# Minibinder design review: a Terriglobia response regulator receiver protein

The target is a response regulator receiver protein from Terriglobia, possibly a single domain of it.

Target sequence: MAYITLLGLENDLAEQLTDVLGAQQHHVRITDSVDDAVRQGADIVFSTGDAPNYRELIRELASRAGDLAVVVVSRFPENSRWLDALELGAADYCGAPFEPVMMRWLVDSVMRRPRAAAA

Starting binder sequence: SKEERLKEFRKEIIEILDEAEELIEALKDASEDDEDEEAFEEALMYFFRVRRGFAEQYRALRNQ

Here is the predicted structure of the unmutated complex.
């Protein structure tokens, strides 16, 4: 079980993700506020990649919660946007439709990622 | 130069992934039954595995 926050997603995308992730026994919260996303202490934040300020959202999340995994969400995914998200420090990128098998794989993969190694 | 290598790697990754998605869409378009749908889902899983592998390599190149 992962604690997941959906940040700044359009209503239909947030609803679809809540349904798929909730069916997989994850705890899902929705917010439009970076402050709330940071305060909630989620394992993963799904953040919009379709808003004009999404780069700033990712940078702010990274600066305030450096080991928080951020997944960028697009309605119409493109591979160039996947690489752009990685350059900003996102853990991964996904888009509609949210296939349940693929979402299980994505969450498992993100949760297994080594964070900055404790030295 | 590192920046030129990263630009070329980025271009090649996007081309590979775009071509793979075209093939996966062809599988979806040809889908007629449950077995075809399973093949489509398996192709998607391999696509995400490959994309994850490219992400790891891209990060490694960036950190050199």
């Amino acid at each position: 079980m992962a604690y997941i926050t959906l940040l700044g997603l359009e209503n239909d995308l947030a609803e679809q993700l809540t349904d798929v992730l909730g069916a997989q026994q994850h705890h899902v919260r929705i917010t439009d506020s970076v402050d709330d996303a940071v305060r909630q202490g989620a394992d993963i934040v799904f953040s919009t990649g379709d808003a004009p300020n999404y780069r700033e959202l990712i940078r702010e999340l990274a600066s305030r919660a450096g080991d928080l995994a951020v997944v960028v969400v697009s309605r119409f995914p493109e591979n160039s946007r996947w690489l752009d998200a990685l350059e900003l420090g996102a853990a991964d990128y996904c888009g509609a439709p949210f296939e349940p098998v693929m979402m299980r794989w994505l969450v498992d993969s993100v949760m297994r990622r080594p964070r900055a190694a404790a030295a | 130069s590192k920046e030129e290598r990263l630009k070329e790697f980025r271009k090649e990754i996007i081309e590979i992934l775009d071509e793979a998605e075209e093939l996966i869409e062809a599988l979806k378009d040809a889908s007629e039954d449950d077995e075809d749908e399973e093949a489509f889902e398996e192709a998607l899983m391999y696509f995400f595995r490959v994309r994850r592998g490219f992400a790891e390599q891209y990060r490694a190149l960036r950190n050199q």

All structures and effects on binding described here are computed predictions, not laboratory measurements.

## 1. Arginine 59 to valine

Flag on arginine 59 to valine: predicted affinity is essentially unchanged. On the binder's second helix, Arg59 hydrogen-bonds to the backbone of target Ala90, in a loop. Valine cannot make that bond and only grazes target Leu86, so the bond appears dispensable. The starting design remains the baseline.

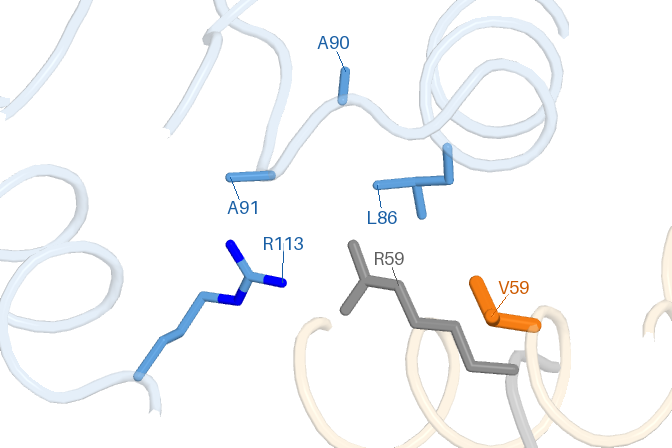
Arginine 59 to valine near target Leu86, Ala90 and Ala91, with the old side chain gray, the new one orange and the target's residues blue. Dashes in these pictures mark polar contacts in a single prediction; the text follows the consensus of the predictions, so the two can differ.

## 2. Arginine 59 to alanine

The short version for arginine 59 to alanine: likely no change in binding. Alanine makes no lasting contact with the target. Elsewhere, binder Glu41 meets target Val101, while binder Ala55 leaves target Leu86. Like valine, alanine suggests that position 59 contributes little. The baseline keeps Arg59.

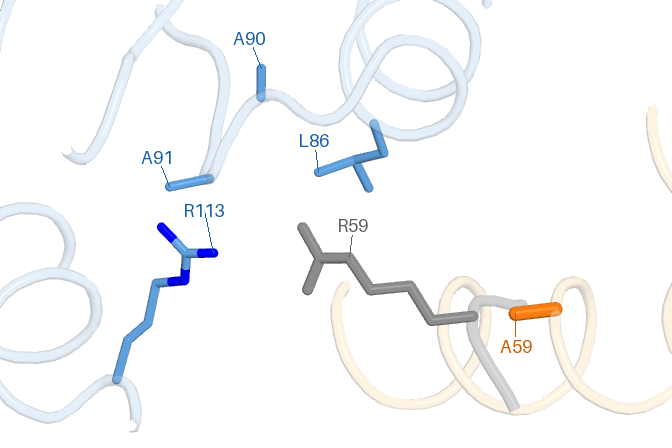
Arginine 59 to alanine, beside target Leu86, Ala90 and Ala91.

## 3. Tyrosine 58 to arginine

Once tyrosine 58 becomes arginine, the binder is predicted to grip the target more loosely than the baseline does. Tyr58, on the second helix, rests against target Leu83 and Glu87 and hydrogen-bonds to the latter. The variant has no reliable placement on the target. Arginine could in principle pair with Glu87, but the site probably favors a flat ring that also covers the leucine. Tyr58 stays.

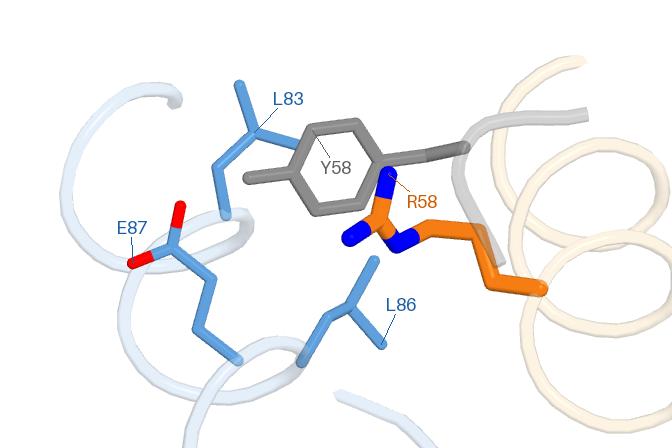
Tyrosine 58 to arginine, with the variant laid onto the earlier design's pose beside target Leu83, Leu86 and Glu87.

## 4. Glutamate 21 to leucine

For the glutamate 21 to leucine variant, predicted affinity falls relative to the baseline. Glu21, on the binder's first helix, hydrogen-bonds to target Asn79. Leucine offers that amide no polar partner, which may account for the loss, although the variant's binding geometry is too uncertain to confirm it. The substitution is dropped.

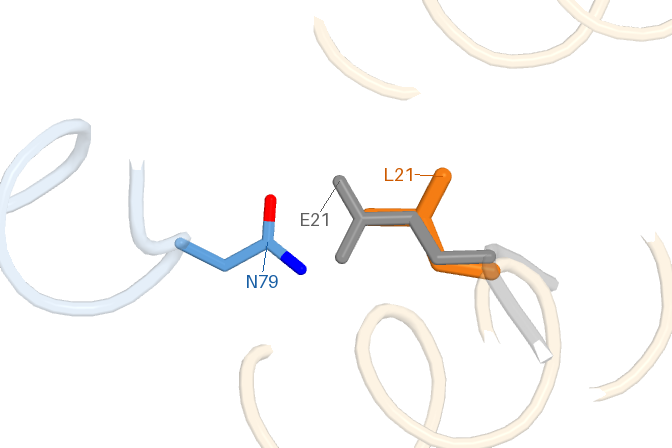
Glutamate 21 to leucine, next to target Asn79.

## 5. Arginine 10 to histidine

Flag on arginine 10 to histidine: a predicted affinity loss. From the first helix, Arg10 hydrogen-bonds to the backbone of target Ser80, lies against Leu83 and forms salt bridges with Asp84 and Glu87. The variant does not settle into a dependable position. Histidine is shorter and mostly neutral, so it probably lacks the reach and charge this acidic patch favors. Arg10 is retained.

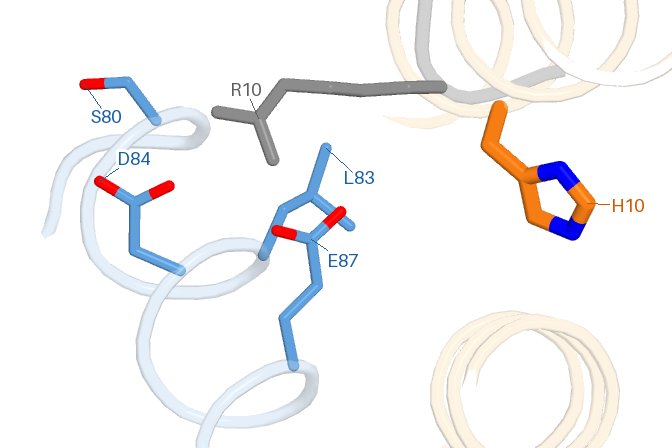
Arginine 10 to histidine, facing target Ser80, Leu83, Asp84 and Glu87.

## 6. Isoleucine 14 to histidine

The short version for isoleucine 14 to histidine: likely worse binding. Ile14, a helical turn from Arg10, sits against target Ser80 and Leu83. With histidine, it is unclear how the binder docks. A polar ring is plausibly a poor replacement for a branched hydrocarbon beside the target's leucine. The baseline is unchanged.

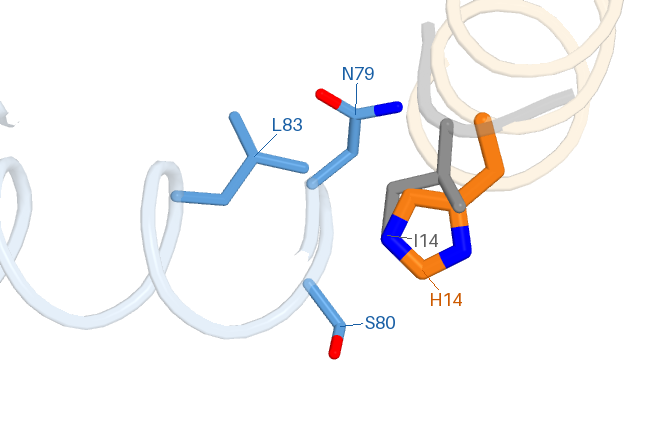
Isoleucine 14 to histidine, near target Asn79, Ser80 and Leu83.

## 7. Isoleucine 13 to methionine

With isoleucine 13 changed to methionine, the binder is expected to hold the target about as tightly as the baseline does. Ile13, on the first helix, touches target Trp82 and Leu83, whereas methionine keeps only Leu83. A flexible nonpolar side chain seems adequate here, but it brings no advantage and is not adopted.

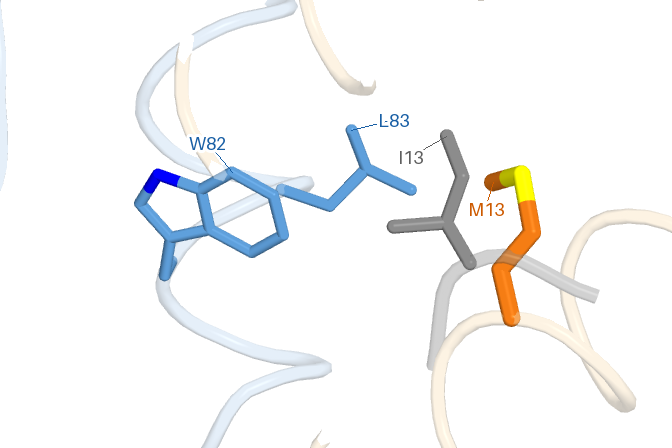
Isoleucine 13 to methionine, beside target Trp82 and Leu83.

## 8. Arginine 51 to serine

For the arginine 51 to serine variant, predicted affinity rises sharply. Arg51, on the second helix, leans on target Trp82, forms a salt bridge with Asp92 and hydrogen-bonds to the backbone of Tyr93. Serine keeps only the Trp82 contact.

The rest of the helix adjusts. Binder Phe40 gains contact with target Glu99, binder Leu44 with target Trp105, and binder Phe48 with target Ser109. Meanwhile, binder Arg49 leaves Trp105 and binder Ala55 leaves target Leu86. One reading is that the bulky arginine keeps the helix from seating well, at a cost its polar bonds do not repay. The Ser51 variant becomes the baseline.

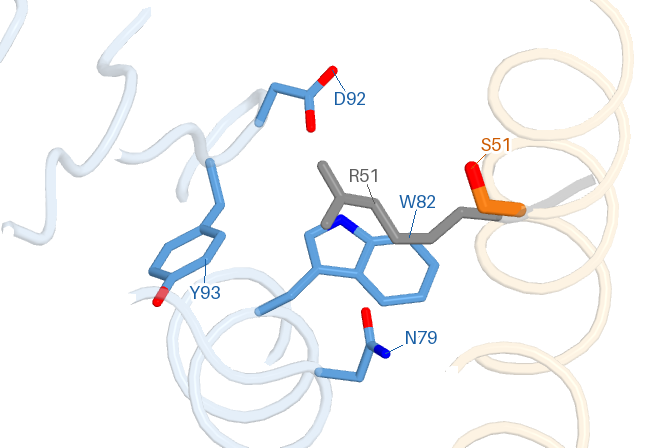
Arginine 51 to serine, among target Asn79, Trp82, Asp92 and Tyr93.

## 9. Methionine 45 to lysine

Flag on methionine 45 to lysine: no real shift in predicted affinity. Both side chains lie against target Trp105 from the second helix, presumably because lysine's hydrocarbon stem can stand in for methionine. A distant salt bridge between binder Arg62 and target Glu87 disappears without evident cost. The baseline keeps Met45.

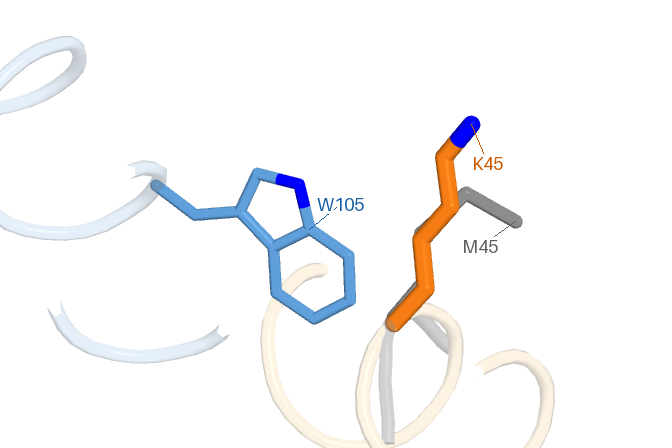
Methionine 45 to lysine, against target Trp105.

## 10. Leucine 44 to glutamine

The short version for leucine 44 to glutamine: binding is predicted to weaken. Leu44, on the second helix, contacts target Glu99 and Trp105, while glutamine touches Met102 instead. Binder Phe40 loses target Glu99, and binder Phe48 loses target Ser109. Binder Arg49 and Arg52 come to rest on Trp105, and binder Arg59 approaches the like-charged target Arg113. A polar amide seems to unsettle the nonpolar packing around the tryptophan. Leu44 stays.

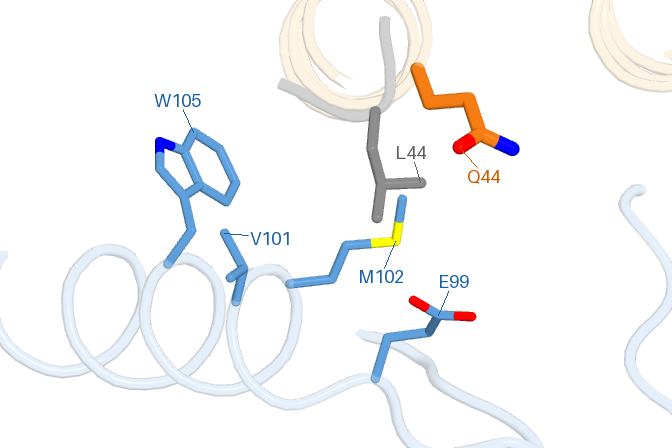
Leucine 44 to glutamine, near target Glu99, Val101, Met102 and Trp105.

## 11. Phenylalanine 48 to methionine

Once phenylalanine 48 becomes methionine, the modelled grip is about as tight as the baseline's. Phe48, in the middle of the second helix, reaches target Met102, Trp105, Leu106 and Ser109. Methionine retains Met102 and Trp105.

Binder Leu44 also loses Trp105, but binder Arg49 and Arg52 gain it, and binder Met45 meets target Val101. These shifts may offset one another, and an aromatic ring does not appear essential at position 48. Phe48 remains in the baseline.

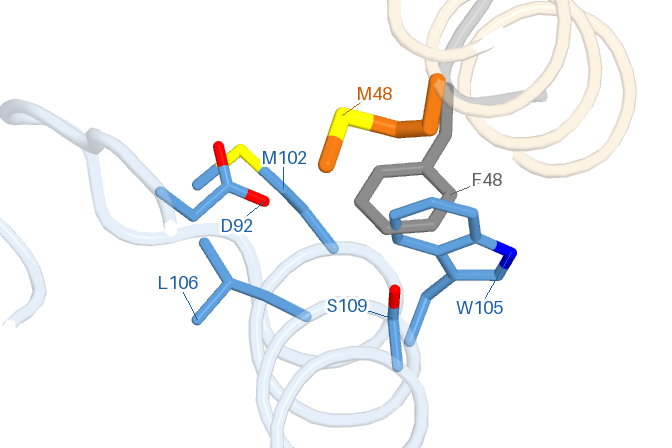
Phenylalanine 48 to methionine, near target Met102, Trp105, Leu106 and Ser109.

## 12. Phenylalanine 47 to isoleucine

For the phenylalanine 47 to isoleucine variant, predicted affinity falls steeply. Phe47, on the second helix, lies against target Met102, and isoleucine makes no sustained target contact. The loss spreads: binder Phe40 and Leu44 both leave target Glu99, and Leu44 also leaves Trp105. Being hydrophobic is apparently not enough here. The ring probably supplies the reach and shape that keep this stretch of helix seated. The substitution is set aside.

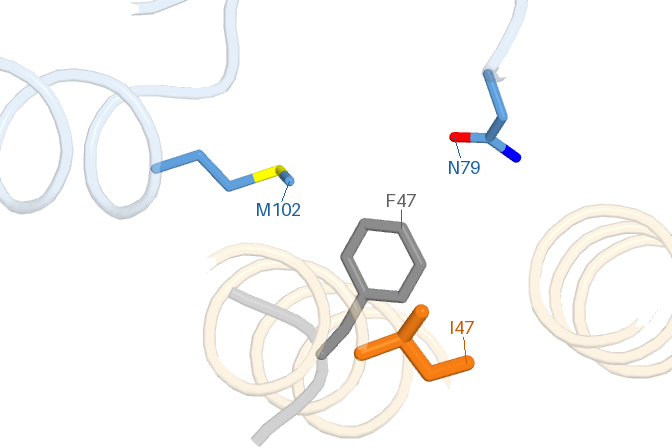
Phenylalanine 47 to isoleucine, with target Asn79 and Met102.

## 13. Arginine 10 to asparagine

Flag on arginine 10 to asparagine: a large predicted affinity loss. In the current baseline, Arg10 bonds to the backbone of target Ser80, touches Leu83 and pairs with Asp84. The variant yields no trustworthy arrangement with the target. Asparagine can donate hydrogen bonds, but it is short and uncharged, so polarity alone seems insufficient. The baseline stands.

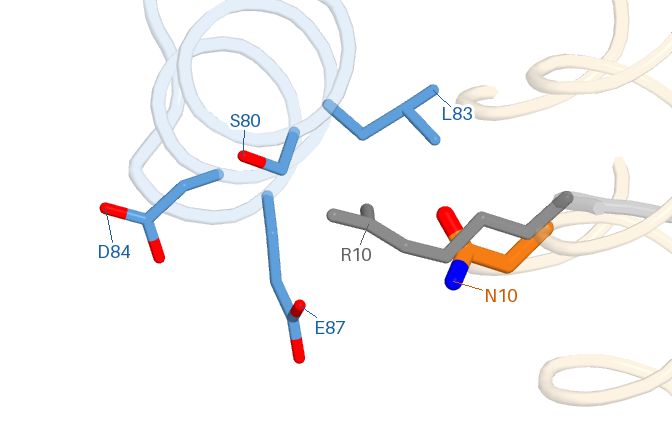
Arginine 10 to asparagine, opposite target Ser80, Leu83, Asp84 and Glu87.

## 14. Arginine 10 to isoleucine

The short version for arginine 10 to isoleucine: likely much worse binding. Again the binder's placement is unresolved. Isoleucine might cover target Leu83, but its side chain cannot replace the bonds to Ser80 and Asp84. Together with histidine and asparagine, it points to a need for length and positive charge. Arg10 is kept.

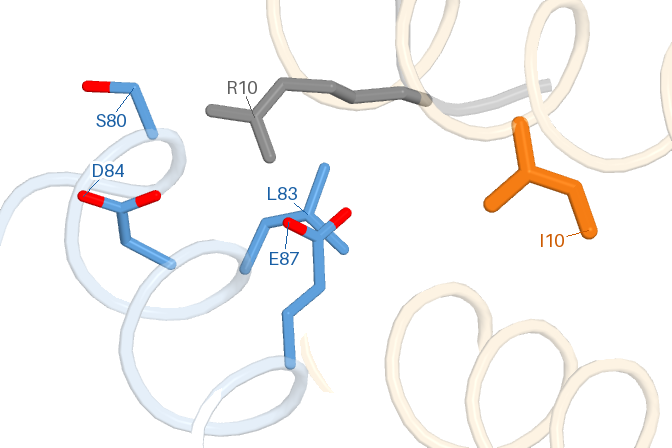
Arginine 10 to isoleucine, near target Ser80, Leu83, Asp84 and Glu87.

## 15. Arginine 62 to leucine

With arginine 62 changed to leucine, the binder is predicted to grip the target far more tightly than the baseline does. Near the end of the second helix, Arg62 lies against target Glu87 and forms a salt bridge with it. Leucine keeps the contact without the charge, and binder Arg59 gains a hydrogen bond to the backbone of target Ala91.

The contacts do not readily explain so large a gain, especially as Arg59 looked dispensable earlier. An exposed salt bridge may be worth little, and leucine may steady the helix end. This variant, carrying Ser51 and Leu62, becomes the baseline.

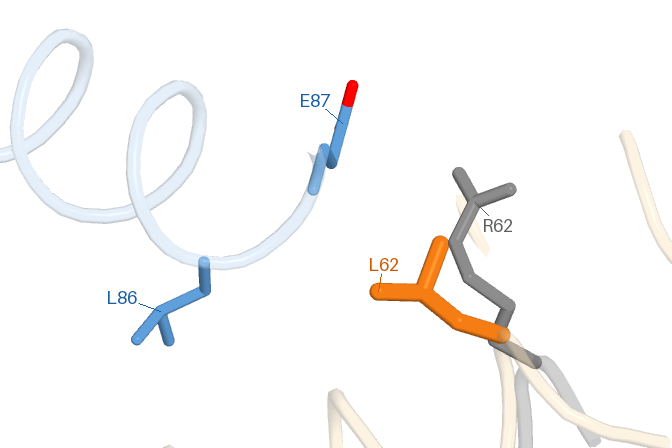
Arginine 62 to leucine, beside target Leu86 and Glu87.

## 16. Phenylalanine 40 to lysine

For the phenylalanine 40 to lysine variant, computed affinity falls. Phe40, early in the second helix, rests against Glu99 in a target loop. Despite its complementary charge, lysine forms no persistent contact, and binder Leu44 loses Glu99 as well. The ring's broad surface appears more useful than a possible ion pair. Phe40 stays.

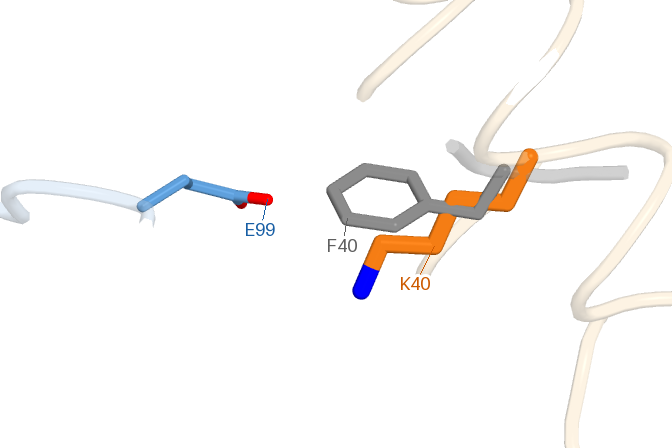
Phenylalanine 40 to lysine, near target Glu99.

## 17. Leucine 44 to glutamine, with Leu62 present

Flag on leucine 44 to glutamine in this baseline: a large predicted affinity loss. Leu44 here contacts target Glu99, Met102 and Trp105. Glutamine trades that packing for a hydrogen bond to Glu99, and binder Phe40 again loses its Glu99 contact. Glutamine adopts different contacts on the two baselines but fares worse on both, which suggests that the site favors a nonpolar side chain. Leu44 is retained.

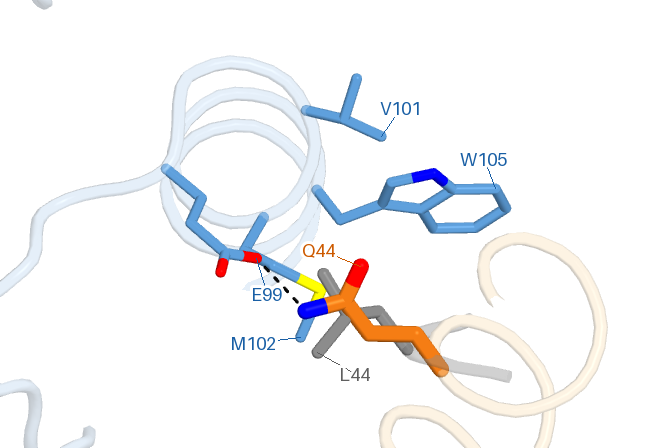
Leucine 44 to glutamine, beside target Glu99, Val101, Met102 and Trp105.

## 18. Asparagine 63 to alanine

The short version for asparagine 63 to alanine: binding likely stays level. At the tip of the binder's second helix, neither residue engages the target consistently, so there is presumably little to gain or lose. The baseline keeps Asn63.

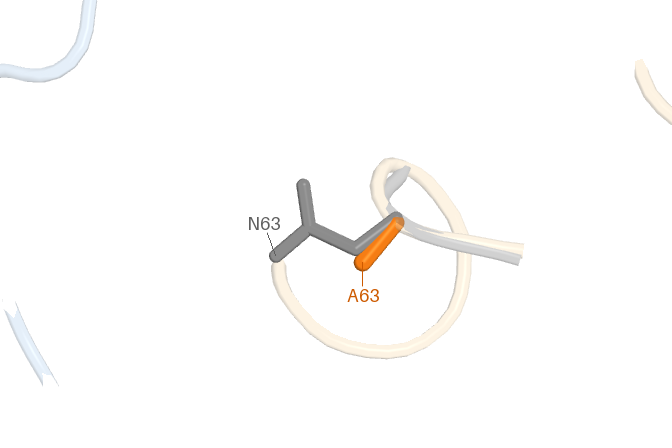
Asparagine 63 to alanine, with no target residue close enough to be drawn.

## 19. Phenylalanine 48 to tyrosine

Once phenylalanine 48 becomes tyrosine, the binder is expected to hold the target more loosely than the baseline does. Tyrosine keeps target Met102, Trp105 and Leu106, loses Ser109 and adds a hydrogen bond to Asp92. Methionine also loses Ser109 without a penalty, so that loss is an unlikely explanation. More plausibly, accommodating a hydroxyl in this largely nonpolar site costs more than the new bond returns. Phe48 stays.

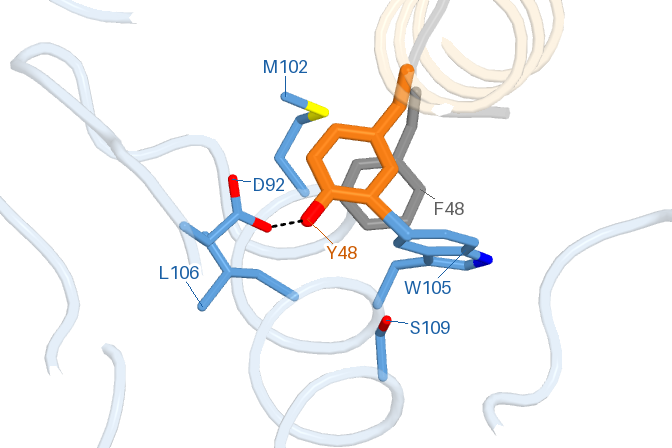
Phenylalanine 48 to tyrosine, among target Asp92, Met102, Trp105, Leu106 and Ser109.

## The final design

The best design is variant 15, which combines arginine 51 to serine with arginine 62 to leucine. It is predicted to bind far better than the starting design, and its interface is modelled with confidence.

Final binder sequence: SKEERLKEFRKEIIEILDEAEELIEALKDASEDDEDEEAFEEALMYFFRVSRGFAEQYRALLNQ

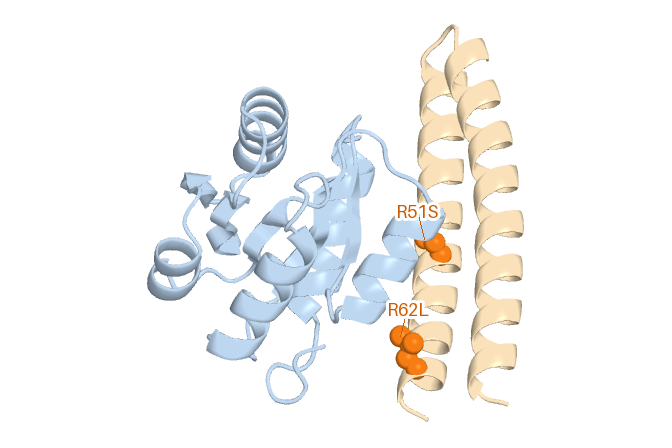
The whole final complex, with the target pale blue, the binder pale orange and the side chains that differ from the start as orange spheres.

## What this target wants from a binder

Along the target helix running from Asn79 to Glu87, the predictions favor nonpolar packing bordered by specific polar partners. On the binder, that means a long, positive Arg10 for the acidic patch, a nonpolar Ile14 against Leu83, a hydrogen-bonding Glu21 for Asn79, and Tyr58 across Leu83 and Glu87. Position 13 accepts isoleucine or methionine. Binder Leu17 and Asp18 also engage this helix, but are untested.

Around target Glu99, Met102 and Trp105, the predictions favor hydrophobic bulk from the binder: phenylalanine at 40 and 47, leucine at 44, and phenylalanine or methionine at 48. They prefer a small serine at 51, facing target Trp82, and leucine at 62, beside target Glu87. In the final model, the untested binder Arg52 pairs with target Asp92 and bonds to the Tyr93 backbone, as Arg51 does at the start. Binder positions 45, 59 and 63 tolerate the substitutions tried.

The predictions argue against shortening and neutralizing Arg10, replacing the ring at 47 with isoleucine, or adding polar groups at 40, 44 or 48. They also caution against choosing a side chain for a salt bridge or hydrogen bond alone: both large predicted gains come from substitutions that give up a salt bridge.